Side-chain recognition between a minibinder and a DUF6922 protein

A tryptophan is the landmark of the binding site on this DUF6922 domain-containing protein from Pirellulales. Its indole ring belongs to a largely helical, nonpolar surface bordered by polar residues, and its partner here is a 90-residue minibinder.

Target sequence: MPELLRPLFWDCEFDQLSWQEHRDFVTRRILSVGTWESICWLRTRLSDSALREWIERRQGRGLSAQQLRFWELVLDLPSKMVDTWLVSPGRSTWQESSRG

Starting binder: MSSEVKAMMLLIFMALLDYSDASEEEIEEFLEENEEEIAELIENGDVDGLEELVREYFPEFSLEHFDKVFRNGISPESYERAKKFLERLR

Folding the sequences together gives this model.
Amino acid sequence: MPELLRPLFWDCEFDQLSWQEHRDFVTRRILSVGTWESICWLRTRLSDSALREWIERRQGRGLSAQQLRFWELVLDLPSKMVDTWLVSPGRSTWQESSRG
Amino acid sequence: MSSEVKAMMLLIFMALLDYSDASEEEIEEFLEENEEEIAELIENGDVDGLEELVREYFPEFSLEHFDKVFRNGISPESYERAKKFLERLR
């Protein structure tokens, strides 16, 4: 993993992280708190369609409403689908339930 | 226009709209007048040149505005305006 990502993984052993073994964790972290440079790196590893599918598979969990609206426009996600995610009972119940 | 150029113009639009004092009209005029230069800078990977171009029109801009968009997202108002802008790029 490139050194530019190290500041984003302050809470774990960065030298033990790998893209091949920790893809979902790394993707989630970069999308949540990443810089433009870290986002550019992520997009060299995931195509736009793969990134779109990753977000869709999680129904936008892990991203705020305002972050989801940004990615909707950039990745051409259906607005009605994002609308559905944002009003999902799972998002309001327990407020960030860890059961995902 | 390529999808990369569209994505960059959209990113500049949203970053200036939510995180600067620029008006929507000023941002749209800048993007429409400079589309070809923006496309050339993207094609060459000239990130510093892109920042310099935007700063000629909006002196407070920096690439950190992009970081704010990624971390905080965009406001509901900017989302609606960005949607309309994107439709006009076609």

All structures and changes in binding described here come from computational prediction, not laboratory measurement.

At the outset, the tryptophan, target Trp36, meets Val47 of binder helix 3 and Leu63, Phe66 and Phe70 of helix 4. Binder helix 1 lies against the target's own Phe70, Leu73 and Val74, while the loop after helix 4 reaches target Gln66 and helix 5 meets target Arg69, Glu72 and Leu73. Each trial makes substitutions in the parent sequence, meaning the best binder so far, and is compared with it.

Trial 1. I74Q, in the loop after helix 4, is predicted to destabilize the complex severely. Binder Ile74 rests against target Arg69 and Phe70 and shares a backbone hydrogen bond with Gln66. Glutamine only grazes Gln66, and binder Met14, Val47 and Leu63 lose their packing as well. A polar amide is probably a poor partner for the target's aromatic ring, and new polar contacts from helix 1 do not compensate. Ile74 stays.

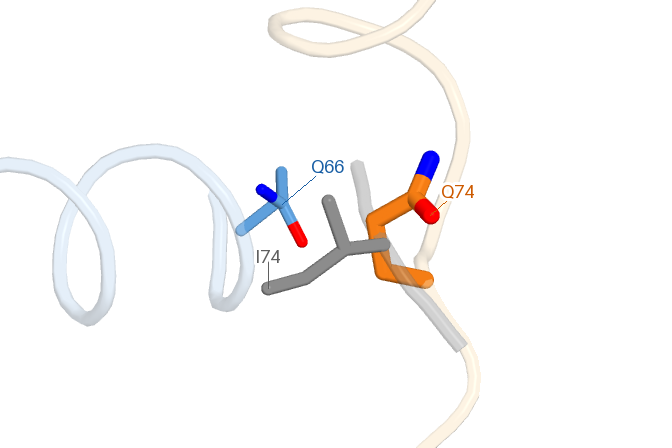
I74Q beside target Gln66, with the old binder laid onto the new pose, the old side chain in gray, the new in orange and target residues in blue. Each close-up shows one of several predicted models, with close polar atoms joined by dashes; the text follows the consensus of the predictions, so the two can differ.

Trial 2. With L10F, S75G and Y79E, predicted binding is much weaker. In the parent sequence, Leu10 of helix 1 covers target Leu73 and Val74, loop residue Ser75 brushes target Gln66, and Tyr79 of helix 5 lies along target Arg69, Glu72 and Leu73, hydrogen-bonding to Glu72. The variant cannot be placed reliably on the target and is dropped. Repulsion between the new glutamate and target Glu72 is plausible, but no substitution is isolated.

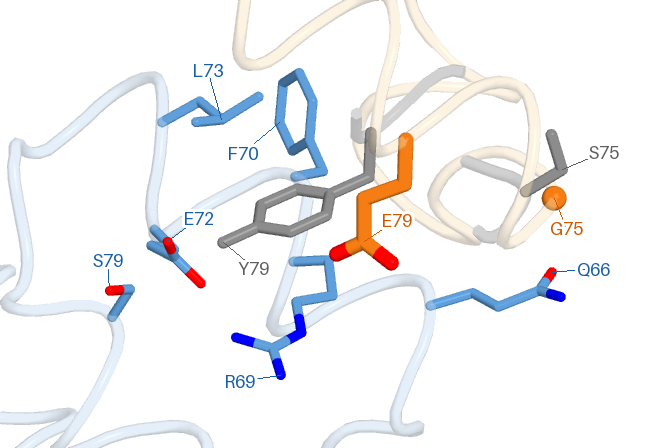
Y79E and S75G, with the variant laid onto the earlier pose, near target Gln66, Arg69, Glu72 and Leu73.

Trial 3. H65L, K83R and L86V leave the modelled interface about as good as before. Binder position 65, in helix 4, makes no lasting contact in either form. In helix 5, arginine leans on target Leu73 as lysine does, presumably through its aliphatic stem, and valine, like leucine, only skims that residue. The parent sequence stands.

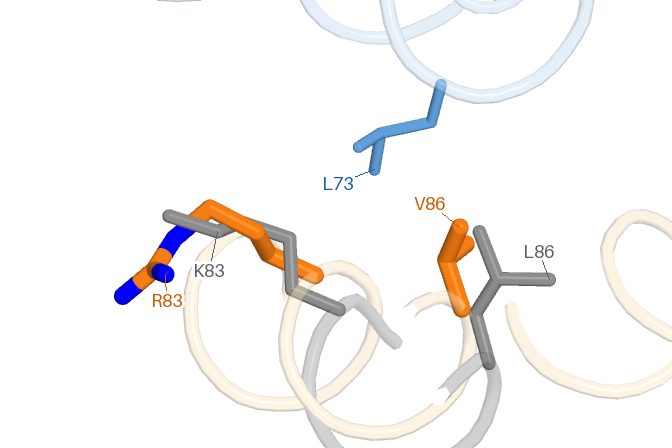
K83R and L86V beside target Leu73.

Trial 4. V69I, I74F and L86I together are expected to reduce affinity. Binder residue 69, in helix 4, loses its hold on target Phe70, and Phe74 gives up the loop's packing and its backbone bond to target Gln66. Binder Ile86 gains contact with target Leu73, but the binder's Met14, Val47 and Leu63 disengage. The resemblance to trial 1 suggests that position 74 accommodates a bulky ring poorly. The set is discarded.

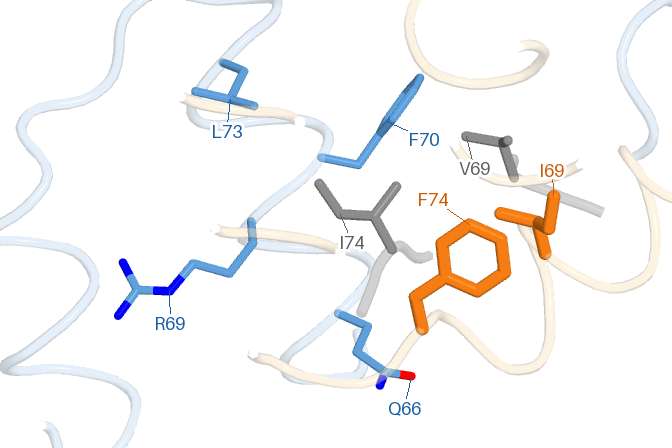
I74F and V69I with target Gln66, Arg69, Phe70 and Leu73.

Trial 5. On introducing V47F, G73S and L86W, the modelled interface deteriorates. The aromatic residues add contacts: binder Phe47 reaches target Glu37 as well as Trp36, and binder Trp86 covers target Leu73 and Val74, hydrogen-bonding to the Leu73 backbone. However, helix 4 loses its backbone bonds to target Gln67. Either the added bulk or the loss of a flexible loop glycine may displace it, and none of the substitutions is kept.

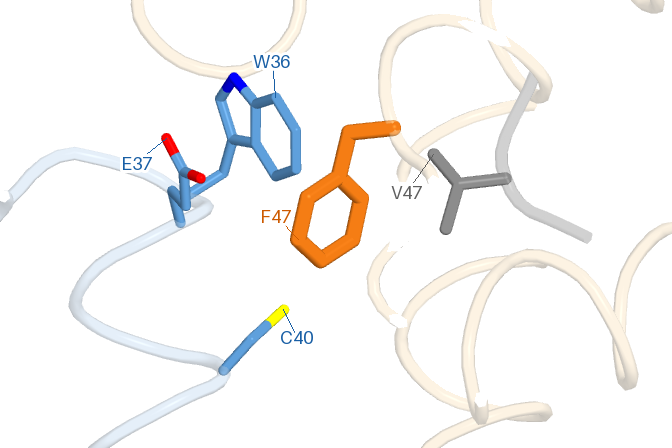
V47F with target Trp36, Glu37 and Cys40.

Trial 6. V47W, I74V and K83R are predicted to weaken binding. Binder Trp47 retains contact with target Trp36 and extends to Cys40, while the binder's Val74 and Arg83 reproduce the contacts of the residues they replace. The contacts do not explain the decline, although this trial shares an aromatic residue at position 47 with trial 5. The parent sequence is retained.

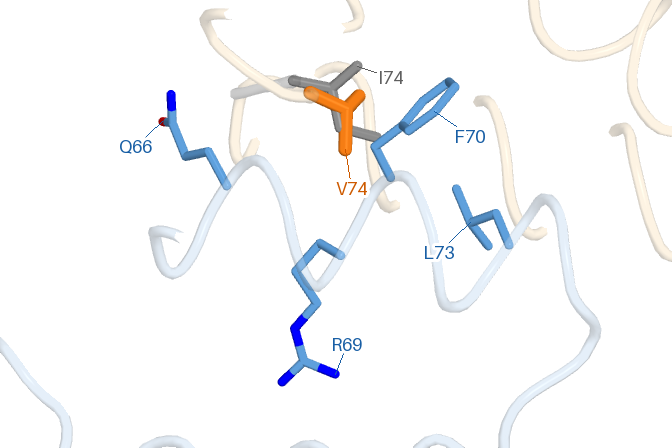
I74V with target Gln66, Arg69, Phe70 and Leu73.

Trial 7. The loop substitution S75N is predicted to destabilize the complex. Where serine hardly meets target Gln66, asparagine forms a hydrogen bond to it through the binder backbone. Other contacts appear too, but binder Met14 leaves target Phe70 and binder Leu63 leaves target Trp36. The lost packing on these aromatic residues may outweigh the gains, and Ser75 remains.

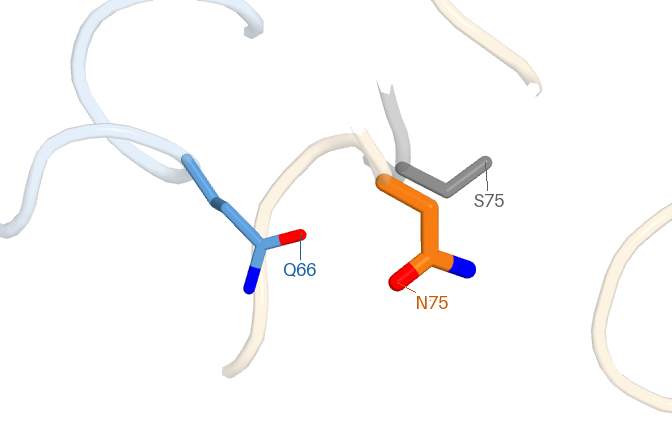
S75N beside target Gln66.

Trial 8. M14F, in helix 1, is predicted to strengthen binding. Methionine contacts target Phe70, whereas phenylalanine spans Phe70 and Leu73. A broad, rigid ring probably covers this nonpolar patch better than a flexible thioether chain. Binder Lys6 also gains a salt bridge to target Asp76 and a hydrogen bond to the Leu73 backbone, though these appear in trial 1 too and evidently do not suffice alone. M14F enters the parent sequence.

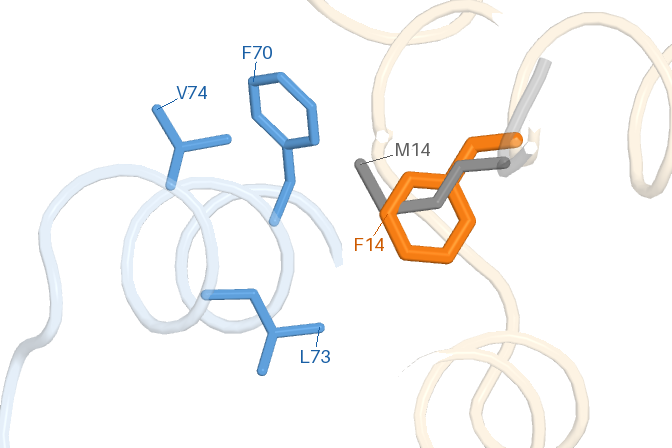
M14F with target Phe70, Leu73 and Val74.

Trial 9. With E60G, F70L and I74P, the modelled interface improves. Binder Leu70, in helix 4, keeps the contacts with target Trp36, Ile39, Phe70 and Gln67 but no longer reaches Trp71. Binder Pro74 releases target Arg69 while still resting on target Phe70 and bonding to Gln66, which the backbone of binder Asn72 now engages too. Loop position 60 has no persistent contact before or after. Proline may preorganize its loop, but the credit cannot be apportioned, and all three substitutions are carried forward.

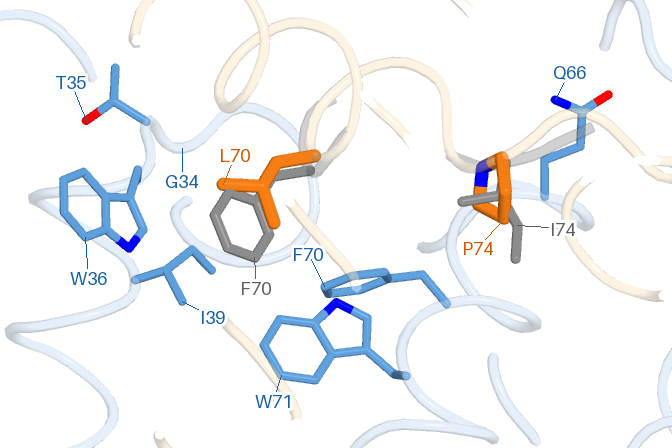
F70L and I74P with target Trp36, Ile39, Gln66, Phe70 and Trp71.

Trial 10. K6L, in helix 1, leaves predicted binding essentially unchanged. Lysine's salt bridge to target Asp76 and its hydrogen bond to the Leu73 backbone give way to leucine's nonpolar contact with target Val74. The exchange appears roughly even, perhaps because polar contacts must compete with water. Lys6 is kept.

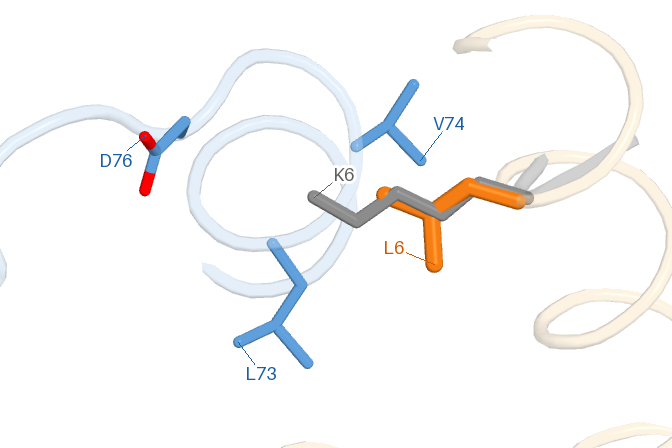
K6L with target Leu73, Val74 and Asp76.

Trial 11. E52R, in helix 3, is expected to have little effect on affinity. Neither glutamate nor arginine holds a contact with the target, which probably explains why even a charge reversal is tolerated. The parent sequence does not change.

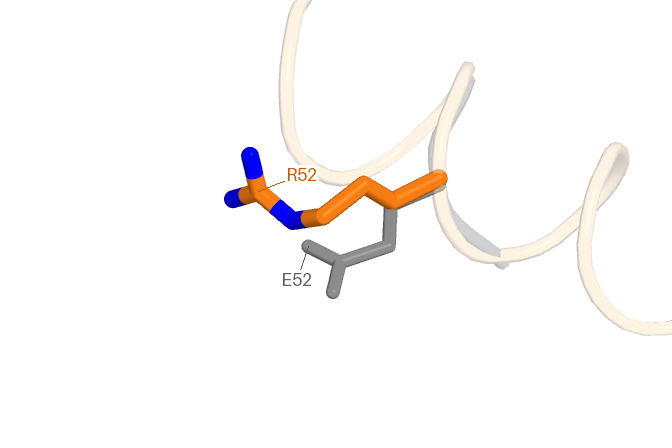
E52R, with no target residue near enough to be drawn.

Trial 12. M8L, L63M and F66Y are predicted to weaken binding. In helix 1, Leu8 meets target Trp36 as methionine does. In helix 4, Tyr66 loses phenylalanine's packing against that indole, and Met63 loses an already marginal contact. Binder Val47 and Val69 also disengage. The tyrosine hydroxyl may be hard to accommodate in these nonpolar surroundings, although it is not tested alone. The variant is set aside.

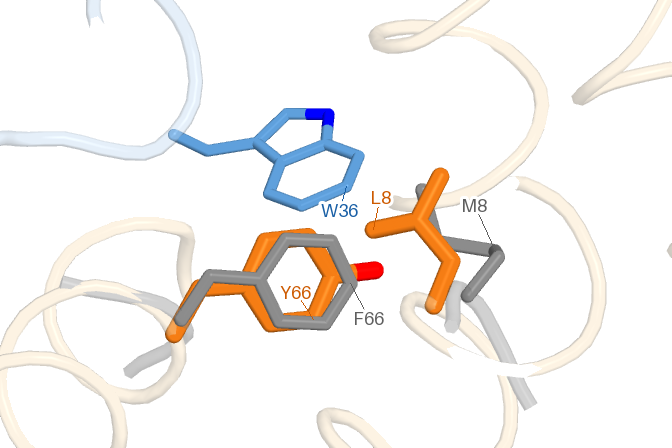
M8L and F66Y beside target Trp36.

Trial 13. With F14L, G73Y and P76W, the modelled interface deteriorates sharply. Binder Tyr73, in the loop, spreads over target Gln66, Gln67 and Phe70, and Trp76 of helix 5 meets target Ala65 and Arg69, where glycine and proline make only glancing contact. Yet binder Leu14 fails to hold target Phe70, and helix 1 loses contacts with target Leu73 and Val74. Removing the ring favored in trial 8 probably contributes, and the new bulk may shift the binder. Nothing is carried forward.

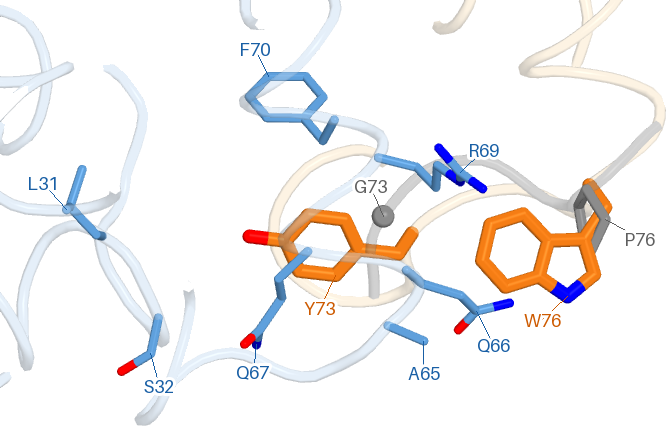
G73Y and P76W with target Ala65, Gln66, Gln67, Arg69 and Phe70.

Trial 14. A7I, R71V and K83R are expected to enhance affinity. In helix 1, Ala7 reaches only target Val74, whereas isoleucine also meets target Trp36, Arg43, Phe70 and Trp71. In helix 4, Val71 preserves the backbone bond to target Gln67 and adds packing against Val33. Binder Arg83 stays on target Leu73, and binder Glu4 gains a salt bridge to target Arg43. Filling a largely nonpolar recess at position 7 is a likely explanation, though not an isolated one. All three join the parent sequence.

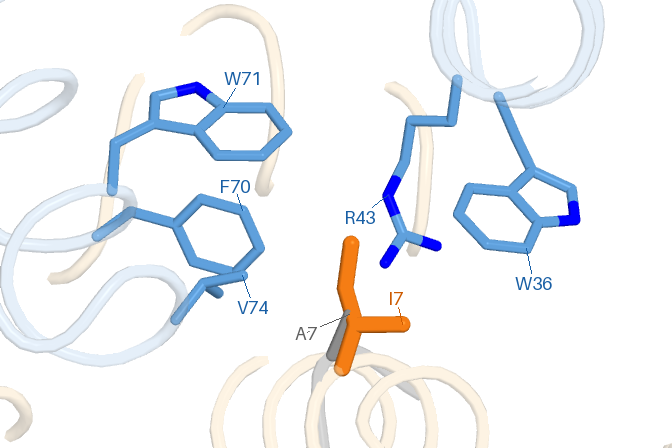
A7I with target Trp36, Arg43, Phe70, Trp71 and Val74.

Trial 15. F13Y, S23P and L63M make no appreciable difference to predicted binding. These binder positions, in helix 1, a loop and helix 4 respectively, have no sustained target contact before or after. The tolerance of L63M here hints that the other substitutions account for trial 12, although the parent sequence has since changed. None is adopted.

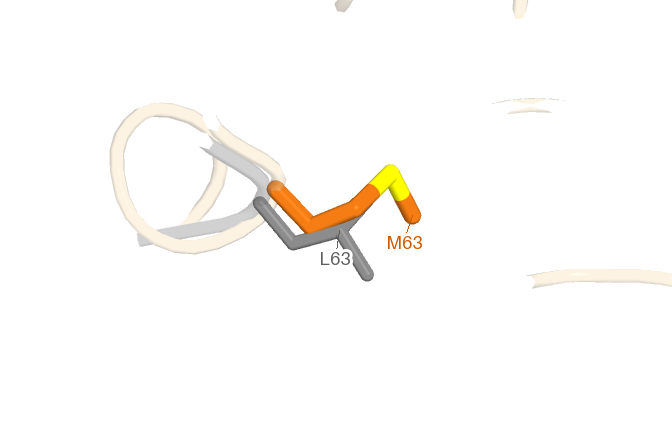
L63M, with no target residue within drawing range.

Trial 16. K6I, L11K and N72E are predicted to destabilize the complex greatly. In helix 1, Leu11 bridges target Trp36 and Phe70, but lysine keeps only the latter. Binder Ile6 loses the polar contacts with target Leu73 and Asp76, and the binder's Ile7 and Phe14 lose part of their packing. Glu72 of binder helix 4 preserves the backbone bond to target Gln66. Since position 6 tolerates leucine in trial 10, a charge placed among aromatic rings at position 11 is the likeliest cause. The variant is rejected.

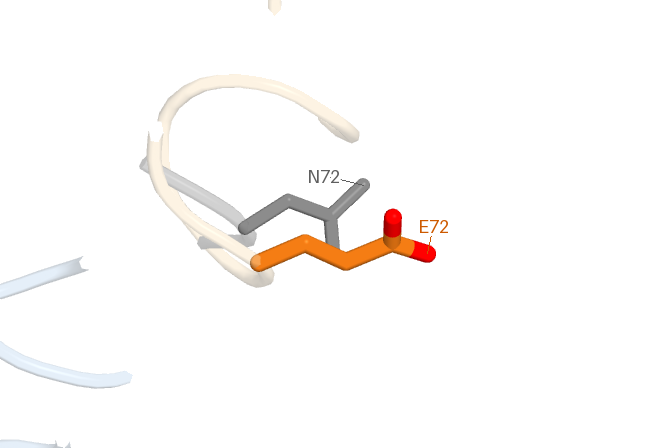
N72E, with no target residue close enough to appear.

The best design is that of trial 14, carrying A7I, M14F, E60G, F70L, R71V, I74P and K83R. Its interface is modelled with confidence, and its predicted binding is much stronger than that of the starting binder.

Final binder: MSSEVKIMMLLIFFALLDYSDASEEEIEEFLEENEEEIAELIENGDVDGLEELVREYFPGFSLEHFDKVLVNGPSPESYERARKFLERLR

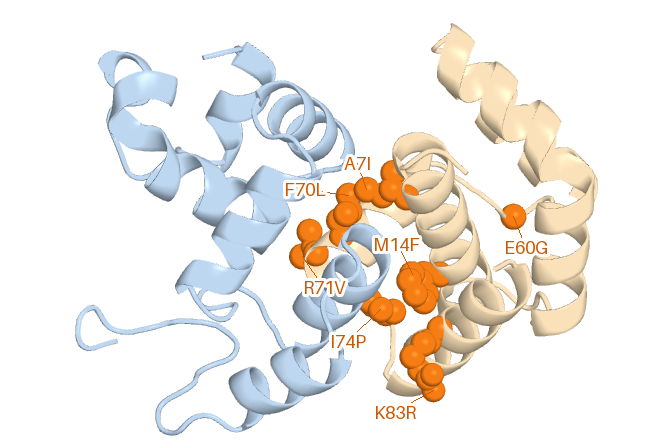
The whole final complex, with the target in pale blue, the binder in pale orange and the side chains that differ from the start as orange spheres.

The predictions favor a continuous nonpolar cover over target Trp36, Phe70, Leu73 and Val74. Binder helix 1 supplies it with a branched aliphatic residue at position 7, methionine at 8, leucines at 10 and 11, and an aromatic ring at 14, the only gain traced to a single substitution. Helix 4 adds Phe66 and aliphatic residues at 69 to 71, while the binder backbone from 70 to 74 hydrogen-bonds to target Gln66 and Gln67. Position 74 appears to suit a compact nonpolar residue such as proline or isoleucine. Around this core, binder Glu4, Asp67 and Tyr79 make polar contacts with target Arg43, the Trp36 backbone and Glu72 respectively, whereas the salt bridge from binder Lys6 is replaceable.

The predictions disfavor glutamine at binder position 74 and asparagine at 75. Less certainly, because the substitutions come in groups, they argue against charges at 11 and 79, a hydroxyl on the ring at 66, and large aromatic residues at 47, 73, 74, 76 and 86. Added contacts are no guarantee of a better modelled interface, particularly when they come at the expense of packing on target Trp36 and Phe70 or of the backbone bonds beside them.